Client: The target is a sulfurtransferase TusA family protein from Micrococcales: MSAETPAGTEPSATGERVLLDNRRIPCAVGLIKAARTIADLESGTVLEIWSRDRFAPMEIPIWAERDGHLATALGRRGRWPTGYYVFEVVKDALPG

The starting antibody Fv, with heavy (HC) and light (LC) chains each numbered sequentially, is: VH: QVQLQQSGAEVKKPGESLKISCKGSGYDFTRYFIGWVRQMPGKGLEWMGIIYPKISATRYSPSFQGQVTISADKSISTAYMQWSSLKASDTAMYYCARAIVEKNKKYYLFIGFGFDIWGQGTMVTVSS VL: DIQMTQSPSTLSASVGDRVTITCRASQSDENYIAWYQQKPGKAPKLLIYQASTLHSGVPSRFSGSESGTEFTLTISSLQPDDFATYYCQQNKAWVATFGQGTKLEIK

Folding the sequences together gives this model.
């Protein structure tokens, strides 16, 4: 189980980019936190999500589209077994 | 008829400011992104940046970050590109284009933009 | 950073020829590729998106394909209207890059 927020990685953006470190929680709980976090952000703000959950590549895009956000994968950081997925979700950026 | 109409050609001197426009008609302007593309005389296409006018979410090519400002006024279906201080090397044709968000087929993740409708271009000439 | 190479830079061909233009990407996964045609003094036109999907109104002699990091635009039987410059475009999500262009000239 990973400890706290990693030092030396991308810091949380003030105002324009916000980090959500979900590496220590399952995707279902992580999505609840993502939804609560993004609700308080201004449209166009970037939410960066870190996850180790193997279902994150499927669940994050589904949640983002349902709520009108635009999600993309930034790939993985680190090596197995401590590696994690990185996603970028832009609030209210889903066209339509 | 879906159209992007750009403002007319500009002749400027180095150091002057400039704002050019791109007006969409025939479609819901707030449902699509607008990209900007530069073409220097005799050269290829260069992507400069993109905006979603509904929320003014903007991204710039690393090569153009800090060099131009992209903006939009959704109430008049218009996107803009603006220079605070033009250089002779800014001499080029500038296109706006409607961008369609594309998603992969596996998980429907956002992967890029297709530019399906293009403006006619705005020629900008910067010389002493 | 997206790195790609479009080739050839110039291609001479005759009406009726089959021609192929290539873009190579530096990475093999989740590449978005589009192809555009541009005639002198005109804005580009979208031909192909998502590597192989033909844009509405584009003649069926145009096709696109991919194999690994290689992406191709093919014109099966060249027509007079097809002499133009062609560009590929690759994205990594928010960042787009155009290829250098291929000028298709009459032989």
């Amino acid at each position: 189980m990973s400890a706290e927020t990693p030092a030396g990685t991308e810091p949380s953006a003030t105002g324009e980019r916000v980090l959500l470190d979900n590496r220590r929680i399952p995707c279902a709980v992580g999505l609840i936190k993502a939804a609560r976090t993004i609700a308080d952000l201004e449209s166009g703000t970037v939410l960066e999500i870190w996850s180790r959950d193997r279902f994150a590549p499927m669940e994050i895009p589904i949640w983002a589209e349902r709520d009108g956000h635009l999600a993309t994968a930034l790939g993985r950081r680190g090596r197995w077994p401590t590696g994690y997925y990185v996603f970028e979700v832009v609030k209210d950026a889903l066209p339509g | 008829q879906v159209q992007l109409q750009q403002s007319g050609a500009e002749v400027k001197k180095p150091g002057e400011s400039l704002k050019i426009s791109c007006k969409g008609s025939g479609y819901d302007f707030t449902r699509y992104f607008i990209g900007w593309v530069r073409q220097m005389p005799g050269k290829g296409l260069e992507w400069m940046g993109i905006i979603y006018p509904k929320i003014s979410a903007t991204r710039y090519s690393p090569s153009f970050q800090g060099q131009v400002t992209i903006s939009a006024d959704k109430s008049i279906s218009t996107a803009y590109m603006q220079w605070s201080s033009l250089k002779a090397s800014d001499t080029a044709m500038y296109y706006c284009a409607r961008a369609i968000v594309e998603k992969n087929k596996k998980y429907y993740l956002f992967i890029g933009f297709g530019f399906d409708i293009w403006g006619q271009g705005t020629m900008v000439t910067v010389s002493s | 950073d997206i790195q790609m190479t479009q080739s050839p830079s110039t291609l001479s061909a005759s009406v009726g020829d089959r021609v192929t233009i290539t873009c190579r990407a530096s990475q093999s996964d989740e590449n978005y590729i589009a192809w555009y045609q541009q005639k002198p003094g005109k804005a580009p036109k979208l031909l192909i998106y998502q590597a192989s999907t033909l844009h509405s109104g584009v003649p069926s002699r145009f096709s696109g394909s991919e194999s690994g990091t290689e992406f191709t635009l093919t014109i099966s039987s060249l027509q007079p209207d097809d002499f133009a410059t062609y560009y590929c475009q690759q994205n990594k999500a928010w960042v787009a890059t155009f290829g250098q262009g291929t000028k298709l000239e009459i032989k």

Consultant: Every structure and binding outcome here is a computed prediction, not a measurement.

Client: Does the HC F33Y+Y108L variant gain or lose affinity relative to the start?

Consultant: It gains predicted affinity, and both substitutions carry forward. In CDR-H1, HC Y33 keeps the ring contact with target P95 and adds a hydrogen bond to the target's A93 backbone, which phenylalanine's side chain cannot make. In CDR-H3, HC Y108 has no stable contact, while leucine grazes target P61 and E65. Either substitution could be responsible.

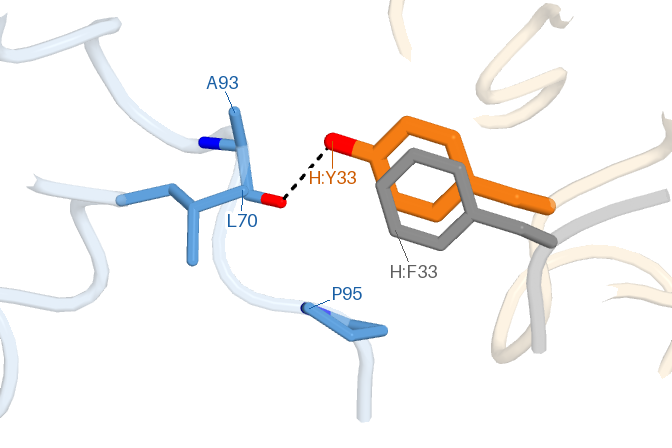
HC F33Y, with the old side chain gray, the new one orange, and target L70, A93 and P95 blue. In every panel, a dashed line is a polar contact in that particular model; the text goes by what most predictions agree on, which may be fewer bonds.

Client: If we introduce HC R59Y+K103V, should the binder improve?

Consultant: No, expect a decline. Two salt bridges disappear: HC R59 in CDR-H2 with target E88, and HC K103 in CDR-H3 with target E65. The tyrosine rests against target A13, and the valine only skims target L70 and L94. Losing charge pairing plausibly hurts, though the two effects cannot be separated.

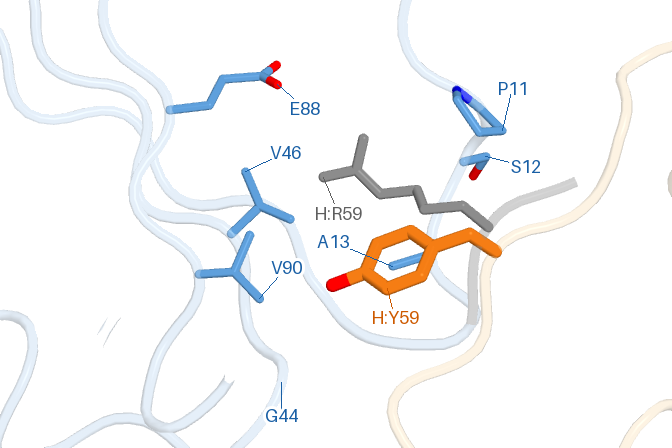
HC R59Y with target P11, A13 and E88.

Client: After HC Y33Q+Y52V, does the binder attach better?

Consultant: No, it is predicted to attach far less well. HC Y33 and CDR-H2's Y52 normally lie against P95 in the target's C-terminal loop and also engage its A93. The variant has no reliably placed binding mode, so its contacts are unknown. Aromatic faces suit proline rings, and removing both probably dismantles an anchor.

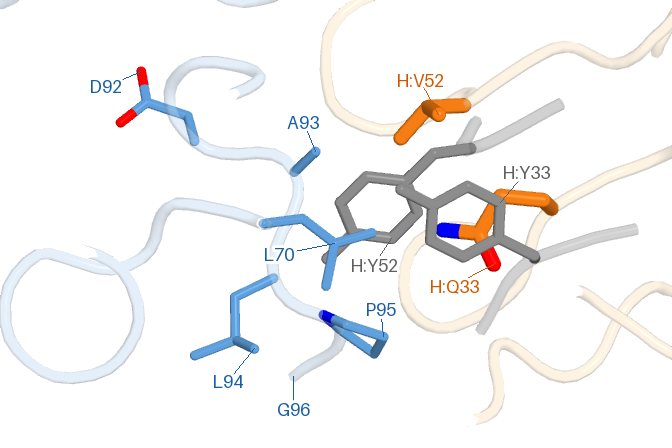
HC Y33Q+Y52V with target A93, L94 and P95.

Client: Would you expect HC I55K to help engage the target?

Consultant: No, it should greatly hinder engagement in the model. HC I55 in CDR-H2 sits against target S43, D92 and A93, and with lysine no dependable arrangement emerges. Target D92 might look like a salt-bridge partner, but this spot may need compact, branched packing more than a long, charged chain.

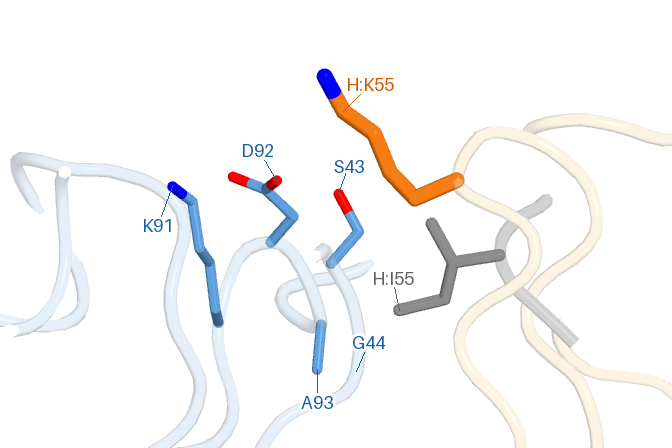
HC I55K with target S43, K91, D92 and A93.

Client: Predict the consequence of HC Y33L+Y52D for target engagement.

Consultant: Much weaker engagement is predicted, with no trustworthy placement of the binder. Both rings that meet target P95 are removed again. Leucine is hydrophobic but offers no flat face or hydroxyl, and aspartate brings charge to a nonpolar contact, so this pair seems a poor stand-in.

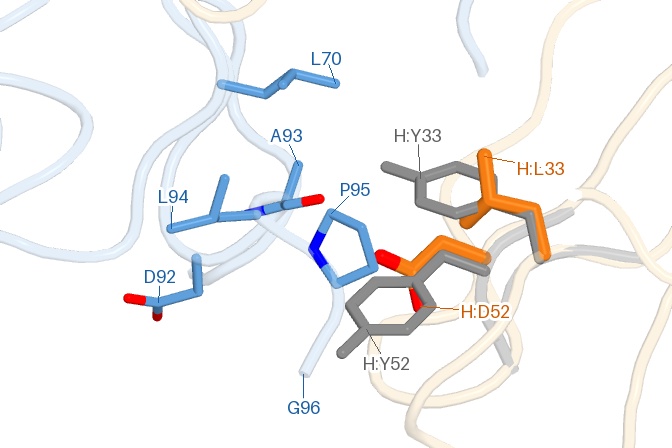
HC Y33L+Y52D, laid onto the earlier design's pose, with target D92, A93 and P95.

Client: Would HC Y107N bind better or worse than the best design so far?

Consultant: Better, by prediction, so it is kept. HC Y107 in CDR-H3 leans on target P57 and M58, whereas asparagine only brushes target P57 and P61. Neighboring HC L108 now settles against target I62, while a backbone hydrogen bond from HC T58 to target T14 goes. The smaller residue may let the loop seat better on the target helix.

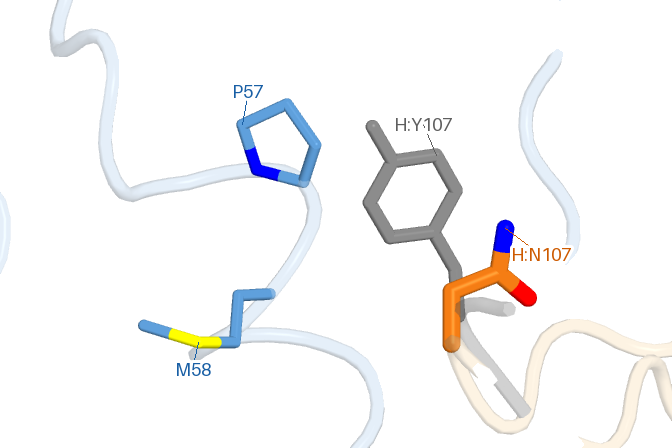
HC Y107N with target P57 and M58.

Client: Does HC Y52H+L108S gain or lose affinity?

Consultant: It loses a great deal of predicted affinity. HC H52 still meets target A93 but no longer P95. HC S108 trades leucine's contact with target I62 for P61 and E65, hydrogen bonding to the latter. Losing the proline contact is a plausible cause, consistent with the other HC Y52 replacements, but none of those comes alone either.

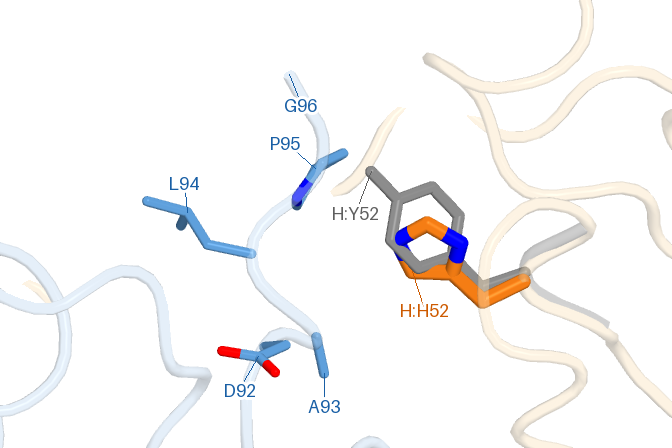
HC Y52H with target A93, L94 and P95.

Client: Should we expect improvement from HC A57L?

Consultant: Yes, improvement is expected, and this becomes the best design so far. HC A57 in CDR-H2 hardly reaches target G44, while leucine nestles against both G44 and V90 on the target's strands. Filling that space apparently outweighs losing HC I55's contact with target A93 and HC R59's salt bridge to target E88.

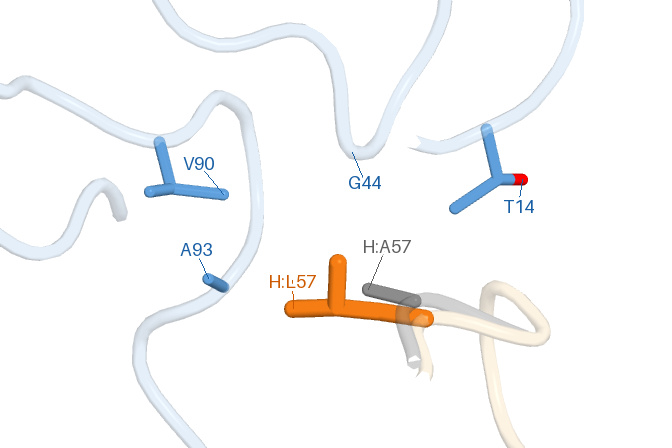
HC A57L with target G44 and V90.

Client: Does the binder attach better after HC L57H?

Consultant: No, predicted attachment is about as before, so leucine stays. Histidine keeps the contact with target V90 and hydrogen bonds to the target's G44 backbone. HC R59 and LC W94 regain polar contacts with target E88, while some light-chain packing is lost. The exchanges seem to balance.

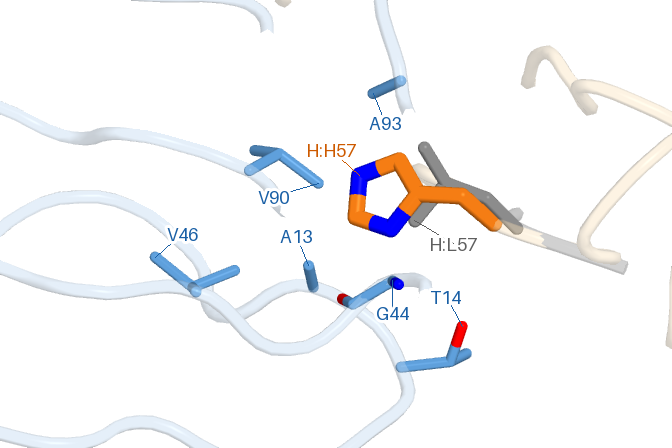
HC L57H with target G44, V46 and V90.

Client: Would HC F110I help engagement?

Consultant: No, it is expected to hinder it severely. HC F110 in CDR-H3 lies across target L70 and T72, with a backbone-to-backbone hydrogen bond to target A71. Isoleucine keeps that bond and touches target L70 and A71, but not T72. HC V101 also loses target L70, and LC A93 loses target T72. The broad ring may hold this whole cluster together.

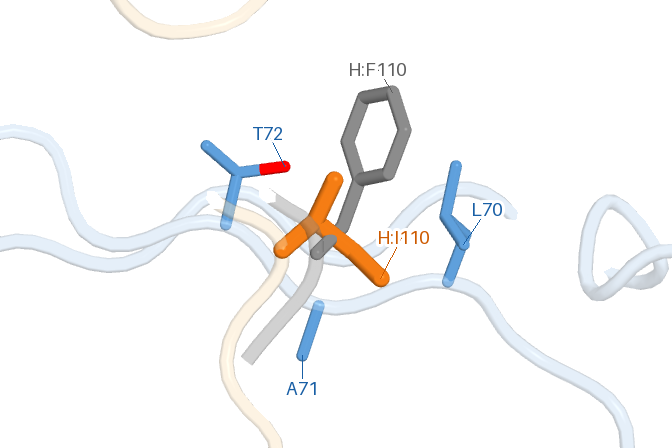
HC F110I with target L70, A71 and T72.

Client: What do you predict for engagement with HC R31K?

Consultant: Probably no change in modelled engagement, so arginine remains. Both versions of this CDR-H1 residue rest against target G96 and form a backbone-to-backbone hydrogen bond with it. That bond needs no particular side chain, and both residues are long and positive, which likely explains the tolerance.

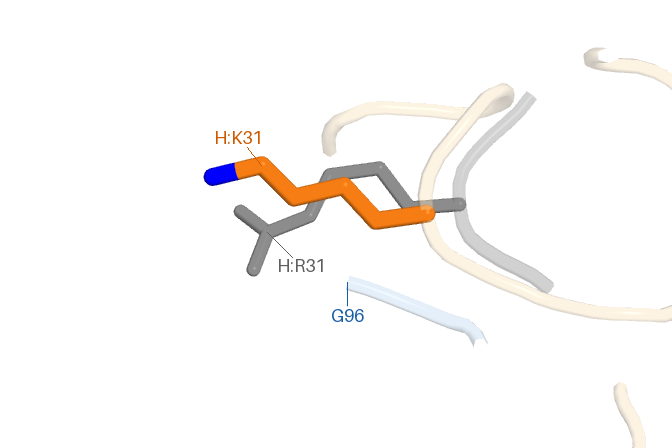
HC R31K with target G96.

Client: Would HC S56D+F110Y bind better or worse than the best design so far?

Consultant: Worse, according to the prediction. HC S56 in CDR-H2 has no lasting contact, and aspartate just grazes target T14. HC Y110 keeps target L70 and the backbone bond to A71 but loses T72, as does LC A93, and HC L108 leaves target I62. The added hydroxyl may fit poorly, although this pair alone cannot assign blame.

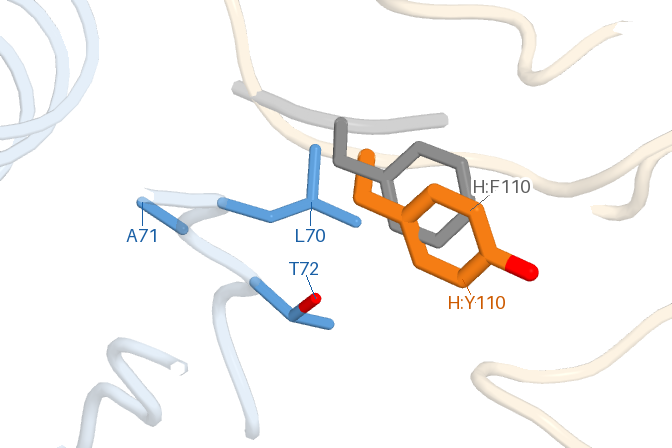
HC F110Y with target L70, A71 and T72.

Client: Does LC D29I raise or lower affinity?

Consultant: It lowers predicted affinity. Neither side chain at this CDR-L1 position holds a target contact, so direct contacts do not explain it. Several heavy-chain contacts rearrange, including loss of HC F110's backbone bond to target A71, which hints at an indirect effect.

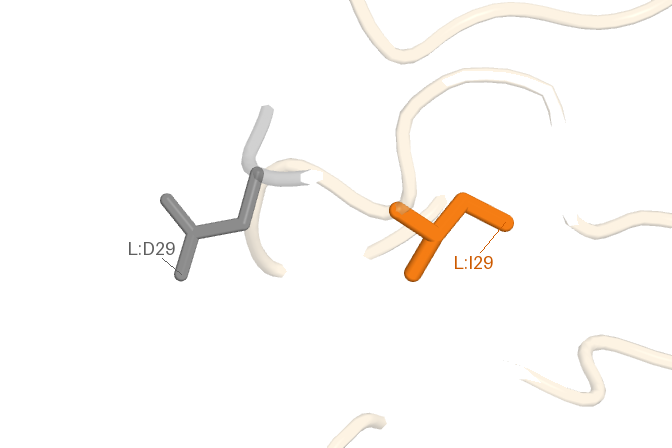
LC D29I, with the old binder laid onto the new pose and no target residue near enough to draw.

Client: If we introduce HC L108V, should the binder improve?

Consultant: No, expect no meaningful change, and leucine is retained. HC L108 meets target I62, while valine meets P61, I62 and E65 along the target helix. Either aliphatic side chain appears adequate, and touching more residues does not by itself make a better design.

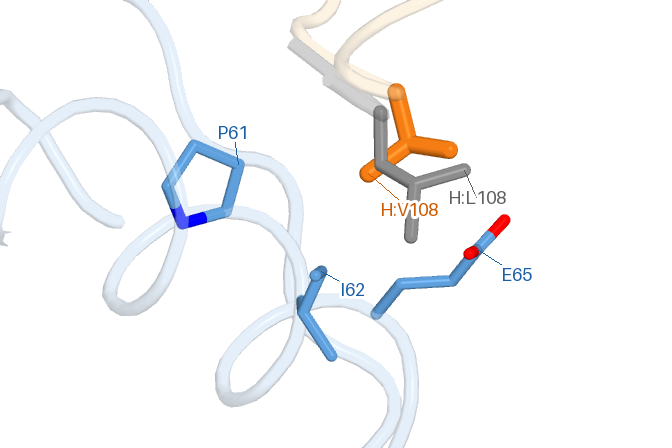
HC L108V with target P61, I62 and E65.

Client: With HC S56D alone, does the binder attach better?

Consultant: No, computed attachment is about as before, so serine stays. Neither residue contacts the target consistently. This points to HC F110Y as the likelier cause of the earlier pair's decline. HC F110 also loses its contact with target T72 here without penalty, so that contact alone cannot explain the preference for phenylalanine.

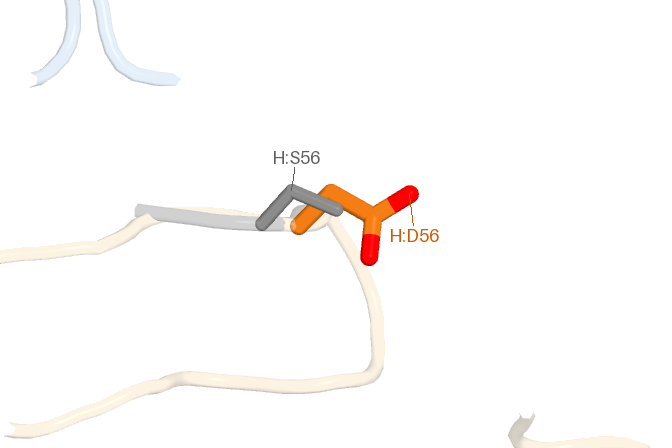
HC S56D, with no target residue near enough to draw.

Client: Would HC F110R bind better or worse than the best design so far?

Consultant: Far worse, by prediction. Arginine gives up the packing against target L70 and T72 and the bond to A71, instead hydrogen bonding to the target's A73 backbone. The binder shifts, and HC V101, K103 and L108 each lose packing. A flexible, charged side chain seems ill suited to this largely nonpolar patch.

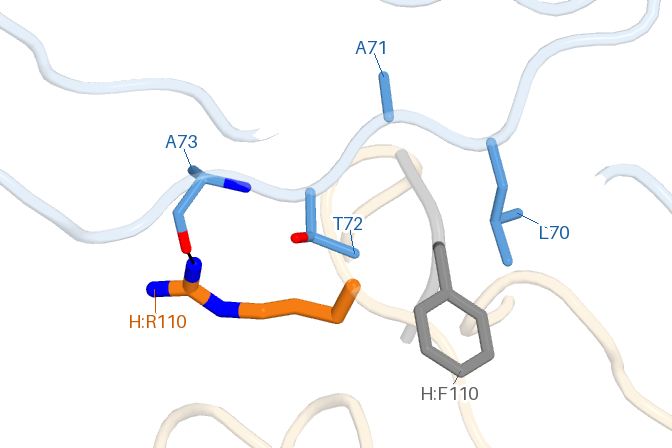
HC F110R with target L70, A71, T72 and A73.

Client: Which design is best overall?

Consultant: The one carrying HC F33Y+A57L+Y107N+Y108L. It is predicted to bind far better than the start, with a confidently modelled interface: VH: QVQLQQSGAEVKKPGESLKISCKGSGYDFTRYYIGWVRQMPGKGLEWMGIIYPKISLTRYSPSFQGQVTISADKSISTAYMQWSSLKASDTAMYYCARAIVEKNKKNLLFIGFGFDIWGQGTMVTVSS VL: DIQMTQSPSTLSASVGDRVTITCRASQSDENYIAWYQQKPGKAPKLLIYQASTLHSGVPSRFSGSESGTEFTLTISSLQPDDFATYYCQQNKAWVATFGQGTKLEIK

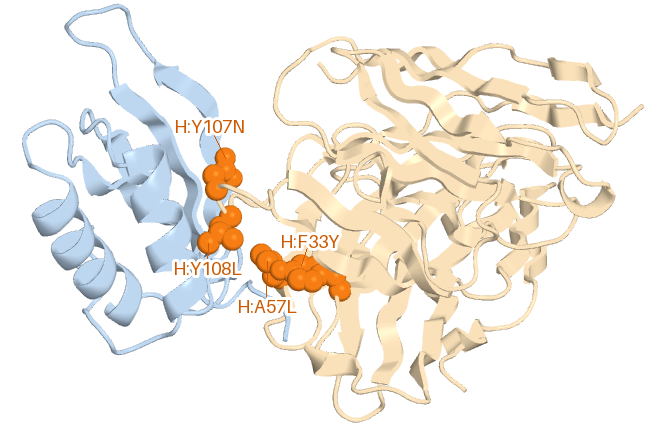
The whole final complex, with the target pale blue, the binder pale orange, and side chains that differ from the start as orange spheres.

Client: What does this target want from a binder?

Consultant: The predictions favor aromatic contacts at two sites. At the target's C-terminal loop, HC Y33 and Y52 meet P95, with HC Y33 also bonding to the target's A93 backbone, though the evidence comes from paired substitutions. At the target strand from L70 to A73, HC F110 is preferred over isoleucine, tyrosine and arginine, supported by HC V101 and L109 and LC A93 and W94.

Around these sites, they favor isoleucine over lysine at HC 55, and a residue at HC 57 large enough to reach target V90, such as leucine or histidine. Near the target helix, they favor asparagine over tyrosine at HC 107, accept leucine or valine at HC 108, and retain HC K103 paired with target E65.

They argue against stripping the rings from target P95, putting positive charge at HC 55 or 110, replacing HC R59 and K103 together, or assuming that a residue without target contacts, such as LC D29, is free to change.